# Mutating an antibody Fv against a bacterial dehydrogenase domain

The target is a bacterial UDP-glucose/GDP-mannose dehydrogenase N-terminal domain-containing protein.

Target sequence (residues written without a prefix): MSITVAGTGYVGLVTGVCLAELGHQVTCIDIQEEKIETLQAGHSPIYEPGLEPLLQNNLSSGRLDFTTDSQSAHK

Starting Fv (heavy chain H: and light chain L:, each numbered sequentially): VH: QVHLQQSGAELLRPGTSVKMSCKASGYTFTDNRIGWTKQRPGHGLEWIGDINPYSGNTNYNEKFKGKATLTADKSSSTAYMQFSSLTSEDSAIYYCARLGYDGEVFNIMDYWGQGTSVTVSS VL: DIILTQDELSNPVTSGESVSISCRSSKSLLILEDIYLLNWFLQRPGQSPQLLIYLVSKRASGVSDRFSGSGSGTDFTLEISRVKAEDVGVYYCQQNRRRPFTFGGGTKLEIK

The two are predicted to dock like this:
């Protein structure tokens, strides 16, 4: 199932990572380029125990993507 | 062993289109993005874009938006790049590369295909 | 876009010498704490680029310890000790800090 999450603040990021961990295809969108760049490299801009390993696992499986481009997420 | 095999050289007329391929083997195709790079003498290396083969999601260099179209076929473990409205400036060698993960950071161009030479002649 | 600038080597290098290749970035390549996203590639004549160094200083699998990288912020250096004939080619720095990913203009290494 393909899911789009708007925003990569604490709630959006944790939600997106958790949905990807459940097996969903997740695309997280944010307008803040530096935040998206950090996430795309595999690092969380927020500290939450256990979040970064889950983020990295779901990036490496392809289930999780981060982008600033809302048009890519509408396919 | 990771290997990226690219399609053969193309000789094309201006105004036409071309679709080149990059077949991956030696790893799980959907685990890594595939990036594409253009190399012309005097213009160095230019990143065109990349694709997540799992989702089909793409990133494009704005310079190539509308020009390049990236796709992937999971069943054949093959990524594709199509160029439209070819001009002599599109004559170049085009490489695909896997965007790898070293355990700490992503997007490391760790394995490259052999390149596809495209020549656009009048 | 992040612009990477590489200087040319002034003369061909004598086999066995050491050489330094510089790369300067128009913006900091820092992603987090002391992690900088700067990589080095070698393109030998007639071949595709080959990853040498990633994360400024980490050698890719199978790369000789004669290659070392250093730097931070916007200034980075590739060092090649005891240069050999097999090291001939063009060296590119590349940043994966921010899309569009960009390459330096290349530094050609020749042996006399």
């Amino acid at each position: 199932m393909s899911i789009t999450v708007a925003g990569t603040g604490y709630v959006g990021l944790v939600t997106g990572v958790c949905l990807a961990e459940l097996g969903h295809q997740v695309t997280c969108i944010d307008i803040q380029e530096e935040k998206i760049e950090t996430l795309q490299a595999g690092h969380s801009p927020i500290y939450e125990p256990g979040l970064e390993p889950l983020l990295q696992n779901n990036l490496s499986s392809g289930r999780l993507d981060f982008t600033t481009d809302s048009q890519s997420a509408h396919k | 062993q990771v290997h990226l095999q690219q399609s053969g050289a193309e000789l094309l007329r201006p105004g036409t289109s071309v679709k080149m391929s990059c077949k991956a083997s030696g790893y799980t195709f959907t685990d890594n993005r595939i990036g594409w790079t253009k190399q012309r003498p005097g213009h160095g290396l230019e990143w065109i874009g990349d694709i997540n083969p799992y989702s089909g999601n793409t990133n494009y260099n704005e310079k190539f938006k509308g020009k390049a179209t990236l796709t992937a076929d999971k069943s054949s473990s093959t990524a594709y790049m199509q160029f439209s409205s070819l001009t002599s400036e599109d004559s170049a060698i085009y490489y695909c590369a896997r965007l790898g993960y070293d355990g700490e950071v992503f997007n490391i161009m760790d394995y490259w295909g052999q390149g596809t030479s495209v020549t656009v002649s009048s | 876009d992040i612009i990477l600038t590489q200087d040319e080597l002034s003369n061909p290098v004598t086999s066995g010498e050491s050489v330094s290749i510089s790369c300067r970035s128009s913006k900091s390549l820092l992603i987090l704490e002391d992690i900088y996203l700067l990589n080095w590639f070698l393109q030998r004549p007639g071949q595709s680029p080959q990853l040498l160094i990633y994360l400024v200083s980490k050698r890719a699998s199978g790369v000789s310890d004669r290659f070392s990288g250093s730097g931070s912020g916007t200034d980075f250096t590739l060092e090649i000790s005891r240069v050999k004939a097999e090291d001939v080619g063009v060296y590119y720095c590349q940043q994966n800090r921010r899309r569009p990913f960009t390459f330096g203009g290349g530094t050609k290494l020749e042996i006399k």

All structures and binding outcomes here are computed predictions, not experimental measurements.

## Step 1: H:N57S

The H:N57S variant's predicted affinity is lower than that of the starting design. In CDR-H2, H:N57 hydrogen-bonds to the target's strand residues T27 and D65. The variant yields no reliable pose, but serine is plausibly too short to bridge them as the amide does. The starting design remains the running best.

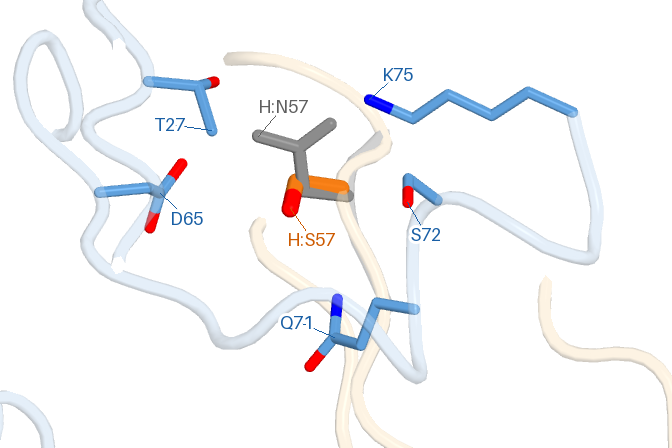
H:N57S near T27 and D65, with the old side chain gray, the new one orange and target residues blue. Dashes in these pictures mark polar contacts in a single prediction; the discussion ignores those that don't recur across predictions.

## Step 2: H:S55A and H:F106L

Under H:S55A and H:F106L, modelled binding is far worse. H:S55 hydrogen-bonds to D65 and rests against Q25, while H:F106 in CDR-H3 covers A41, G42, Q56, L59 and S60. Alanine removes a hydroxyl and leucine shrinks a broad packing surface. With no dependable pose, their shares of the loss are unclear, and neither is kept.

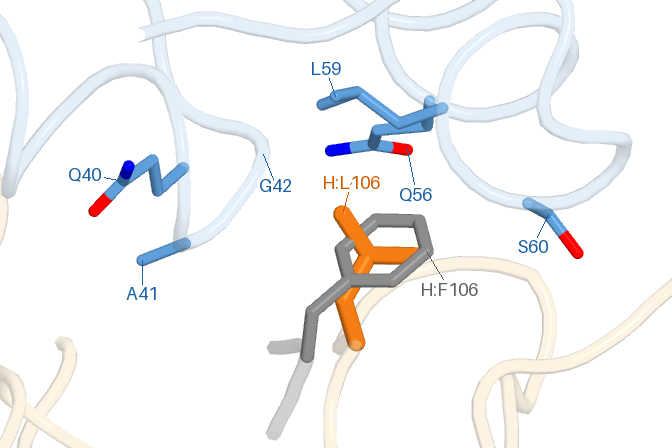
H:F106L beside A41, G42, Q56, L59 and S60.

## Step 3: L:L32A

The predicted verdict on L:L32A is essentially unchanged binding. The CDR-L1 leucine lies against H43, which alanine only grazes, suggesting that this packing contributes little. Elsewhere, L:R97 trades its salt bridge with E37 for a hydrogen bond to T38. The running best is retained.

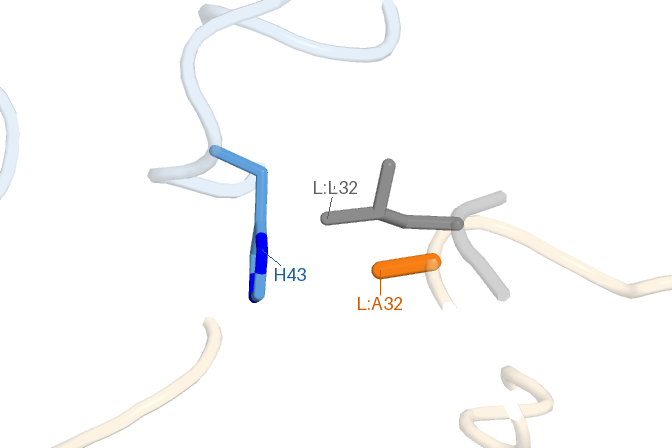
L:L32A next to H43.

## Step 4: L:I31L

With L:I31L, affinity is predicted to be higher than that of the running best. The CDR-L1 isoleucine packs against T38 and A41 on a target helix. Leucine keeps these contacts and also reaches H43 in the following loop. Moving the branch point outward apparently fits the same hydrophobic bulk better to this surface. The variant becomes the running best.

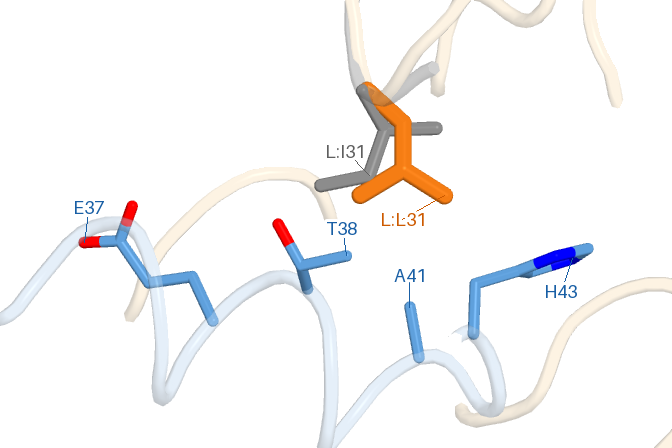
L:I31L beside T38, A41 and H43.

## Step 5: H:D31S, H:Y54W and L:L31E

Under H:D31S, H:Y54W and L:L31E, computed binding is far worse. In the running best, H:D31 in CDR-H1 touches S60, and H:Y54 in CDR-H2 lies across Q25, G62 and R63. Tryptophan may crowd that site, and glutamate at L:31 puts a charge where leucine covers A41. No trustworthy pose emerges to test either idea, and the set is dropped.

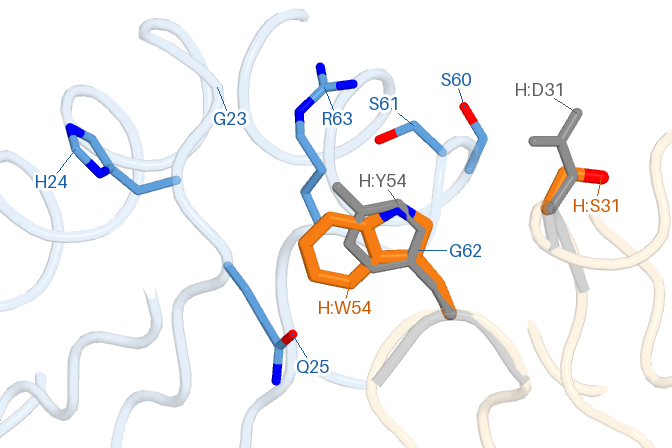
H:Y54W and H:D31S near Q25, S60, G62 and R63, with the variant laid onto the earlier design's pose.

## Step 6: H:F106L

The modelled verdict on H:F106L alone is reduced binding. Leucine holds L59 and S60 but gives up the ring's contacts with A41, G42 and Q56, along with the backbone hydrogen bond to A41. Nearby, H:E104 loses its backbone bond to H43. Added packing by H:N57 and H:Y101, and L:R97's switch from E37 to T38, apparently do not compensate. Phenylalanine stays in the running best.

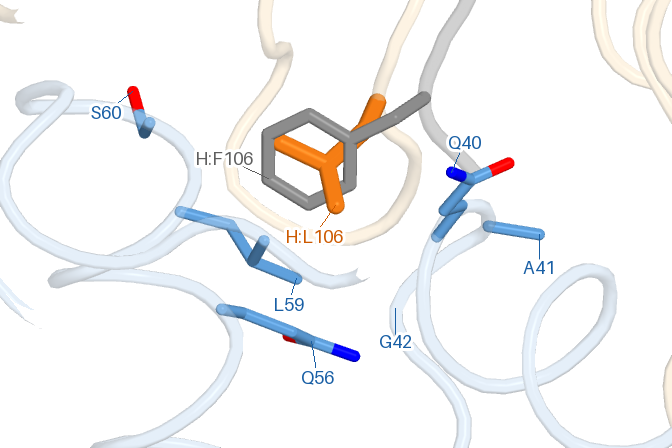
H:F106L with A41, G42, Q56, L59 and S60.

## Step 7: H:D31K, H:Y54W and H:Y101W

The variant carrying H:D31K, H:Y54W and H:Y101W has far lower predicted affinity than the running best. It reverses a charge beside S60 and enlarges the rings at H:54 and H:101. In CDR-H3, H:Y101 both packs against Q56 and hydrogen-bonds to it, a geometry tryptophan may not reproduce. The pose is too uncertain to single out a cause, and nothing carries forward.

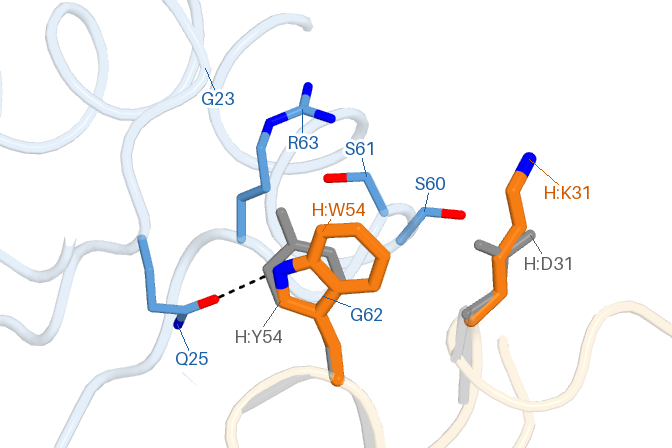
H:Y54W and H:D31K near Q25, S60, G62 and R63.

## Step 8: H:Y54R and H:N107S

Under H:Y54R and H:N107S, binding is expected to be far worse. Arginine at H:54 would bring positive charge close to the target's R63. Serine may fall short of the Q40 backbone, to which H:N107 in CDR-H3 hydrogen-bonds. Both explanations are conjecture without a reliable pose, and the pair is discarded.

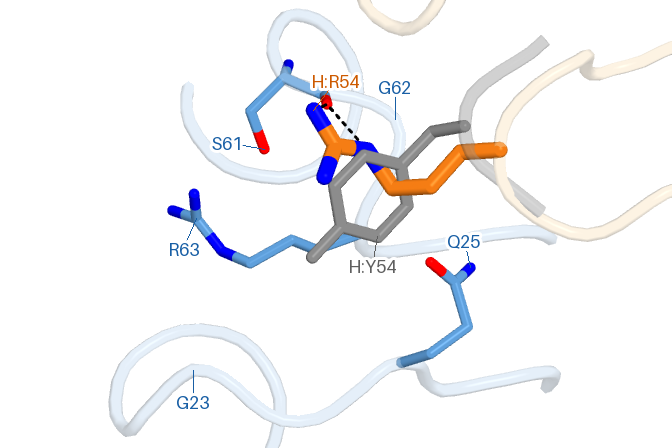
H:Y54R near Q25, G62 and R63.

## Step 9: H:Y101R and L:R97Q

The computed verdict on H:Y101R and L:R97Q is greatly reduced binding. The first replaces the ring against Q56 with a flexible, charged chain. The second neutralizes a CDR-L3 arginine that forms salt bridges with E34 and E37. Either could matter, but the variant has no convincing pose. The running best stands.

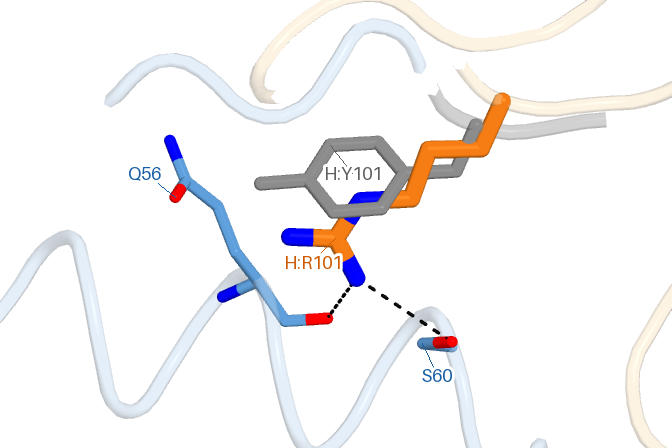
H:Y101R beside Q56 and S60.

## Step 10: H:E104K, H:F106L and L:L32S

Together, H:E104K, H:F106L and L:L32S give higher predicted affinity than the running best. H:K104 loses the backbone bond to H43 and only brushes Q56, while L:S32 still packs against H43. H:L106 now covers Q56 as well as L59 and S60. As in step 6, H:N57 gains packing on D65, H:Y101 gains it on S60, and L:R97 moves from E37 to T38. L:L31 lets go of T38.

Since H:F106L alone is unfavorable, its partners seem to make the difference. Lysine may suit this acidic target better than glutamate, although no new salt bridge appears and neither partner is tested alone. All three mutations enter the running best.

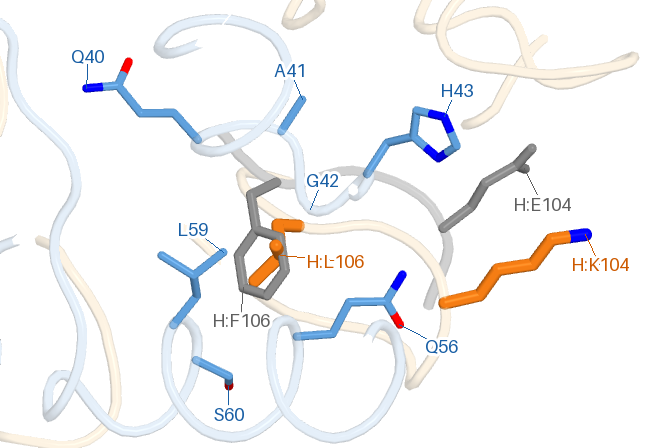
H:F106L and H:E104K near A41, H43, Q56, L59 and S60.

## Step 11: H:N32T, H:S55N and L:S32R

Under H:N32T, H:S55N and L:S32R, predicted binding is worse. Threonine at H:32 in CDR-H1 skims S60 just as asparagine does, and H:N55 preserves the contacts with Q25 and D65. L:R32 even adds a salt bridge to E52. However, H:N57 loses packing on D65 and L:L31 loses A41, so the new ion pair may come at the expense of fit. None is adopted.

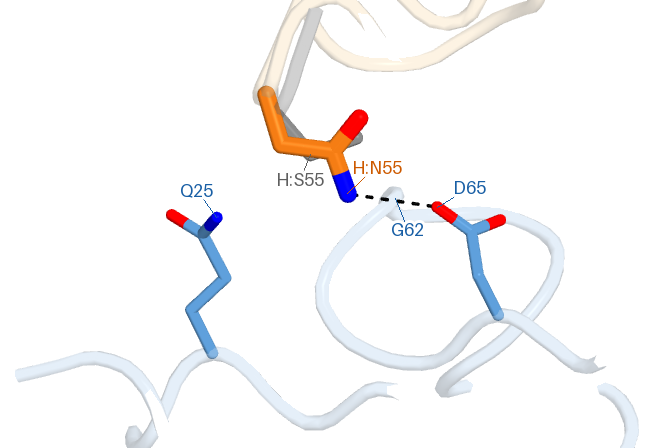
H:S55N beside Q25, G62 and D65.

## Step 12: H:N32G and H:Y54E

The predicted verdict on H:N32G and H:Y54E is improved binding. Where asparagine hardly reaches S60, H:G32 makes a backbone-to-backbone hydrogen bond with it, perhaps because glycine lets the loop approach more closely. H:E54 gives up the ring's packing on Q25 and R63, keeps G62 and gains a backbone hydrogen bond to Q25. H:N52 also settles against D65. The credit belongs to the pair, which joins the running best.

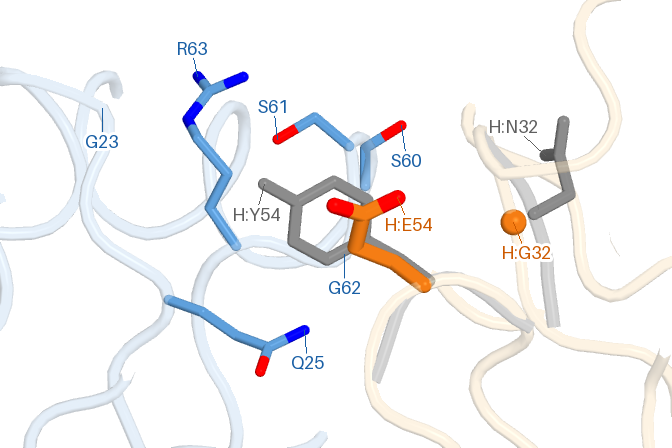
H:Y54E and H:N32G near Q25, S60, G62 and R63.

## Step 13: L:S32G

The L:S32G variant's modelled affinity is about the same as that of the running best. Serine packs against H43, whereas glycine makes only glancing contact. As in step 3, side-chain packing here appears dispensable. Serine is retained.

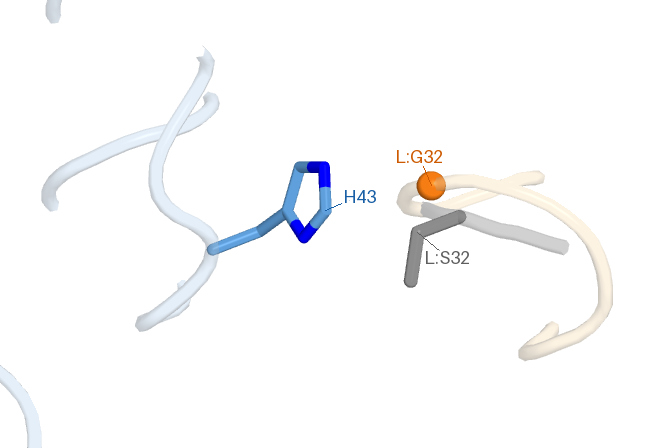
L:S32G next to H43.

## Step 14: H:N107R and L:S32N

Under H:N107R and L:S32N, computed binding is worse. H:R107 exchanges the hydrogen bond to the Q40 backbone for packing on Q40 and A41 and a salt bridge with E37. L:N32 adds a hydrogen bond to H43, and H:K104 and L:R99 gain backbone bonds. Yet L:R98 loses its own salt bridge with E37, suggesting that the arginines compete for the carboxylate. The running best is unchanged.

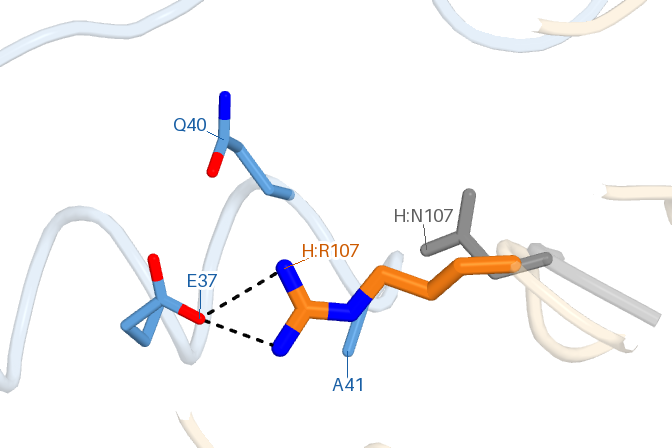
H:N107R beside E37, Q40 and A41.

## Step 15: H:T30L and H:N57R

The modelled verdict on H:T30L and H:N57R is reduced binding. Position H:30 stays at the fringe, near S61 and G62. H:R57 keeps the bond to T27 and extends to the A73 backbone, but no longer hydrogen-bonds to D65. H:E54 also loses its bond to Q25, although H:Y101 gains one to the target's N57. Together with step 1, this suggests that asparagine is the best-fitting length tried at H:57. Both mutations are set aside.

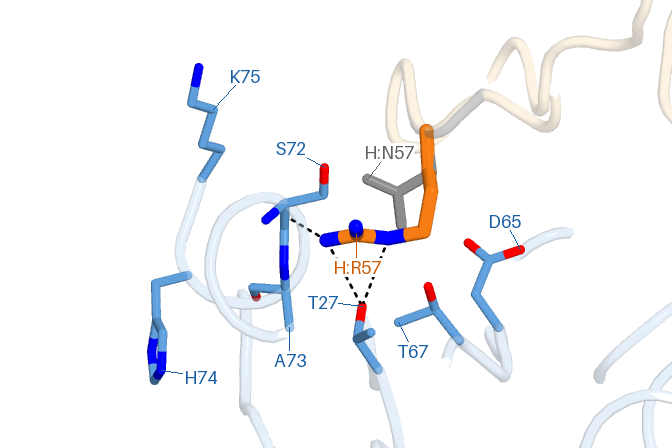
H:N57R near T27, D65 and A73.

## Step 16: H:Y101V

With H:Y101V, predicted affinity is lower than that of the running best. Valine still touches S60 but loses both the packing and the hydrogen bond with Q56, and H:L106 loses Q56 as well. Tyrosine seems to supply the reach and the polar group that this helix face needs, and it is kept.

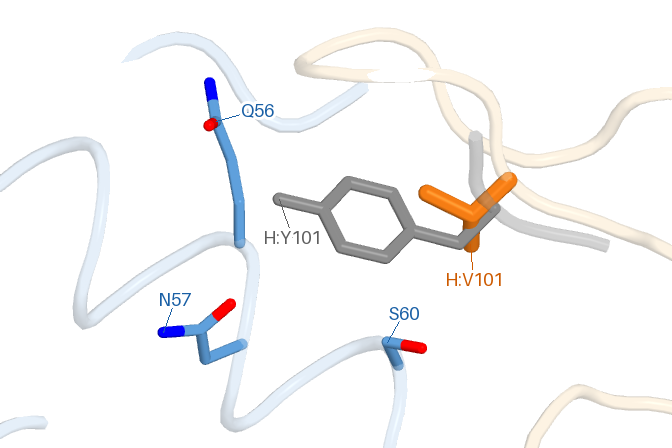
H:Y101V beside Q56 and S60.

## Step 17: H:L106P and L:R97Y

Under H:L106P and L:R97Y, binding is predicted to be far worse. Proline contacts A41 and G42 instead of Q56, L59 and S60, while L:Y97 loses the bond to T38 and merely brushes E37. H:Y101 and H:E54 lose their bonds to Q56 and Q25, and H:N52 its packing on G62. Proline's constrained backbone may reshape CDR-H3, but the effects cannot be separated. The pair is dropped.

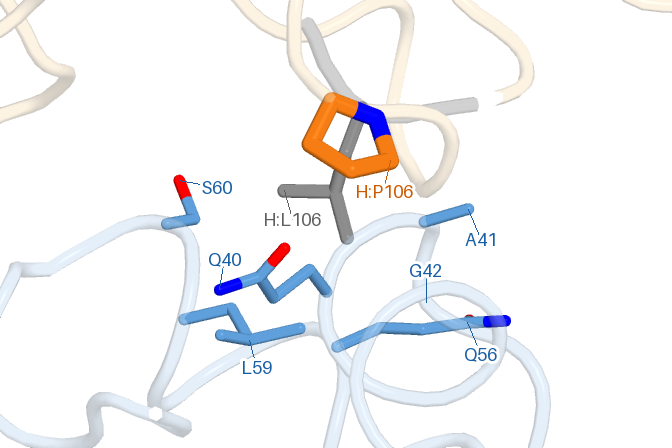
H:L106P near A41, G42, Q56, L59 and S60.

## Step 18: H:N107A and L:R97L

The computed verdict on H:N107A and L:R97L is greatly reduced binding. H:A107 has no stable target contact, and L:L97 only skims E37 and A41. Neither side chain can form hydrogen bonds, so the links to Q40 and T38 disappear, a likely cause of the decline. Packing of H:N52 on G62 and H:L106 on Q56 is also lost. Neither mutation is kept.

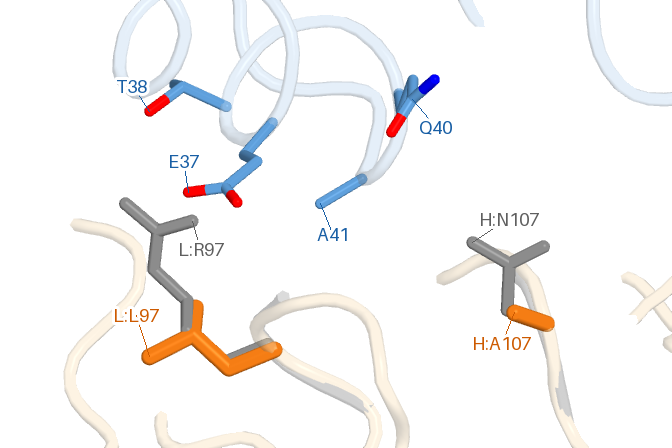
L:R97L and H:N107A near E37, T38, Q40 and A41.

## The final design

The best design overall comes from step 12 and carries H:N32G, H:Y54E, H:E104K, H:F106L, L:I31L and L:L32S. It has a confidently modelled interface and is predicted to bind far better than the starting Fv.

Final sequence: VH: QVHLQQSGAELLRPGTSVKMSCKASGYTFTDGRIGWTKQRPGHGLEWIGDINPESGNTNYNEKFKGKATLTADKSSSTAYMQFSSLTSEDSAIYYCARLGYDGKVLNIMDYWGQGTSVTVSS VL: DIILTQDELSNPVTSGESVSISCRSSKSLLLSEDIYLLNWFLQRPGQSPQLLIYLVSKRASGVSDRFSGSGSGTDFTLEISRVKAEDVGVYYCQQNRRRPFTFGGGTKLEIK

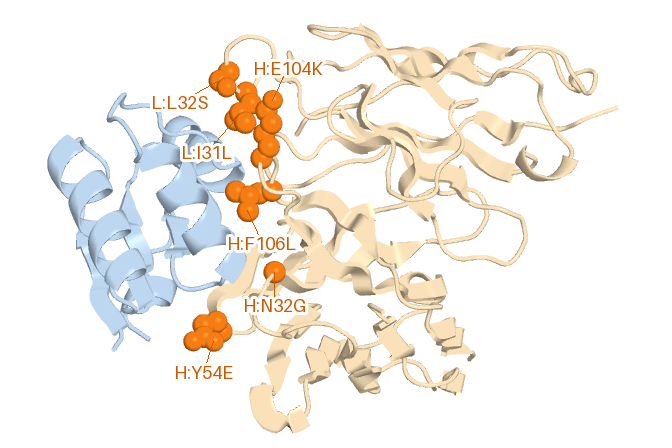
The final complex, with the target pale blue, the binder pale orange and side chains that differ from the start as orange spheres.

## What the target wants from a binder

Around D65, the predictions favor a salt bridge from H:R33 and hydrogen bonds from the compact polar residues H:N52, H:S55 and H:N57. Beside these, H:G32 and H:E54 together provide backbone bonds to S60 and Q25. The helix bearing Q56, L59 and S60 favors tyrosine at H:101 and a hydrophobic residue at H:106, where leucine is favored only in company with H:K104 and L:S32.

On the other helix, the models favor leucine at L:31 over A41 and neighboring H43, and asparagine at H:107 against the Q40 backbone. The arginines L:R97, L:R98 and L:R99 engage T38, E37 and Q40 respectively. Small residues suffice at L:32.

The predictions argue against shortening H:N57 or H:Y101. On the weaker evidence of combined mutations, they also disfavor replacing L:R97 or H:N107, tryptophan or arginine at H:54, proline at H:106, and added arginines whose new contacts displace existing ones.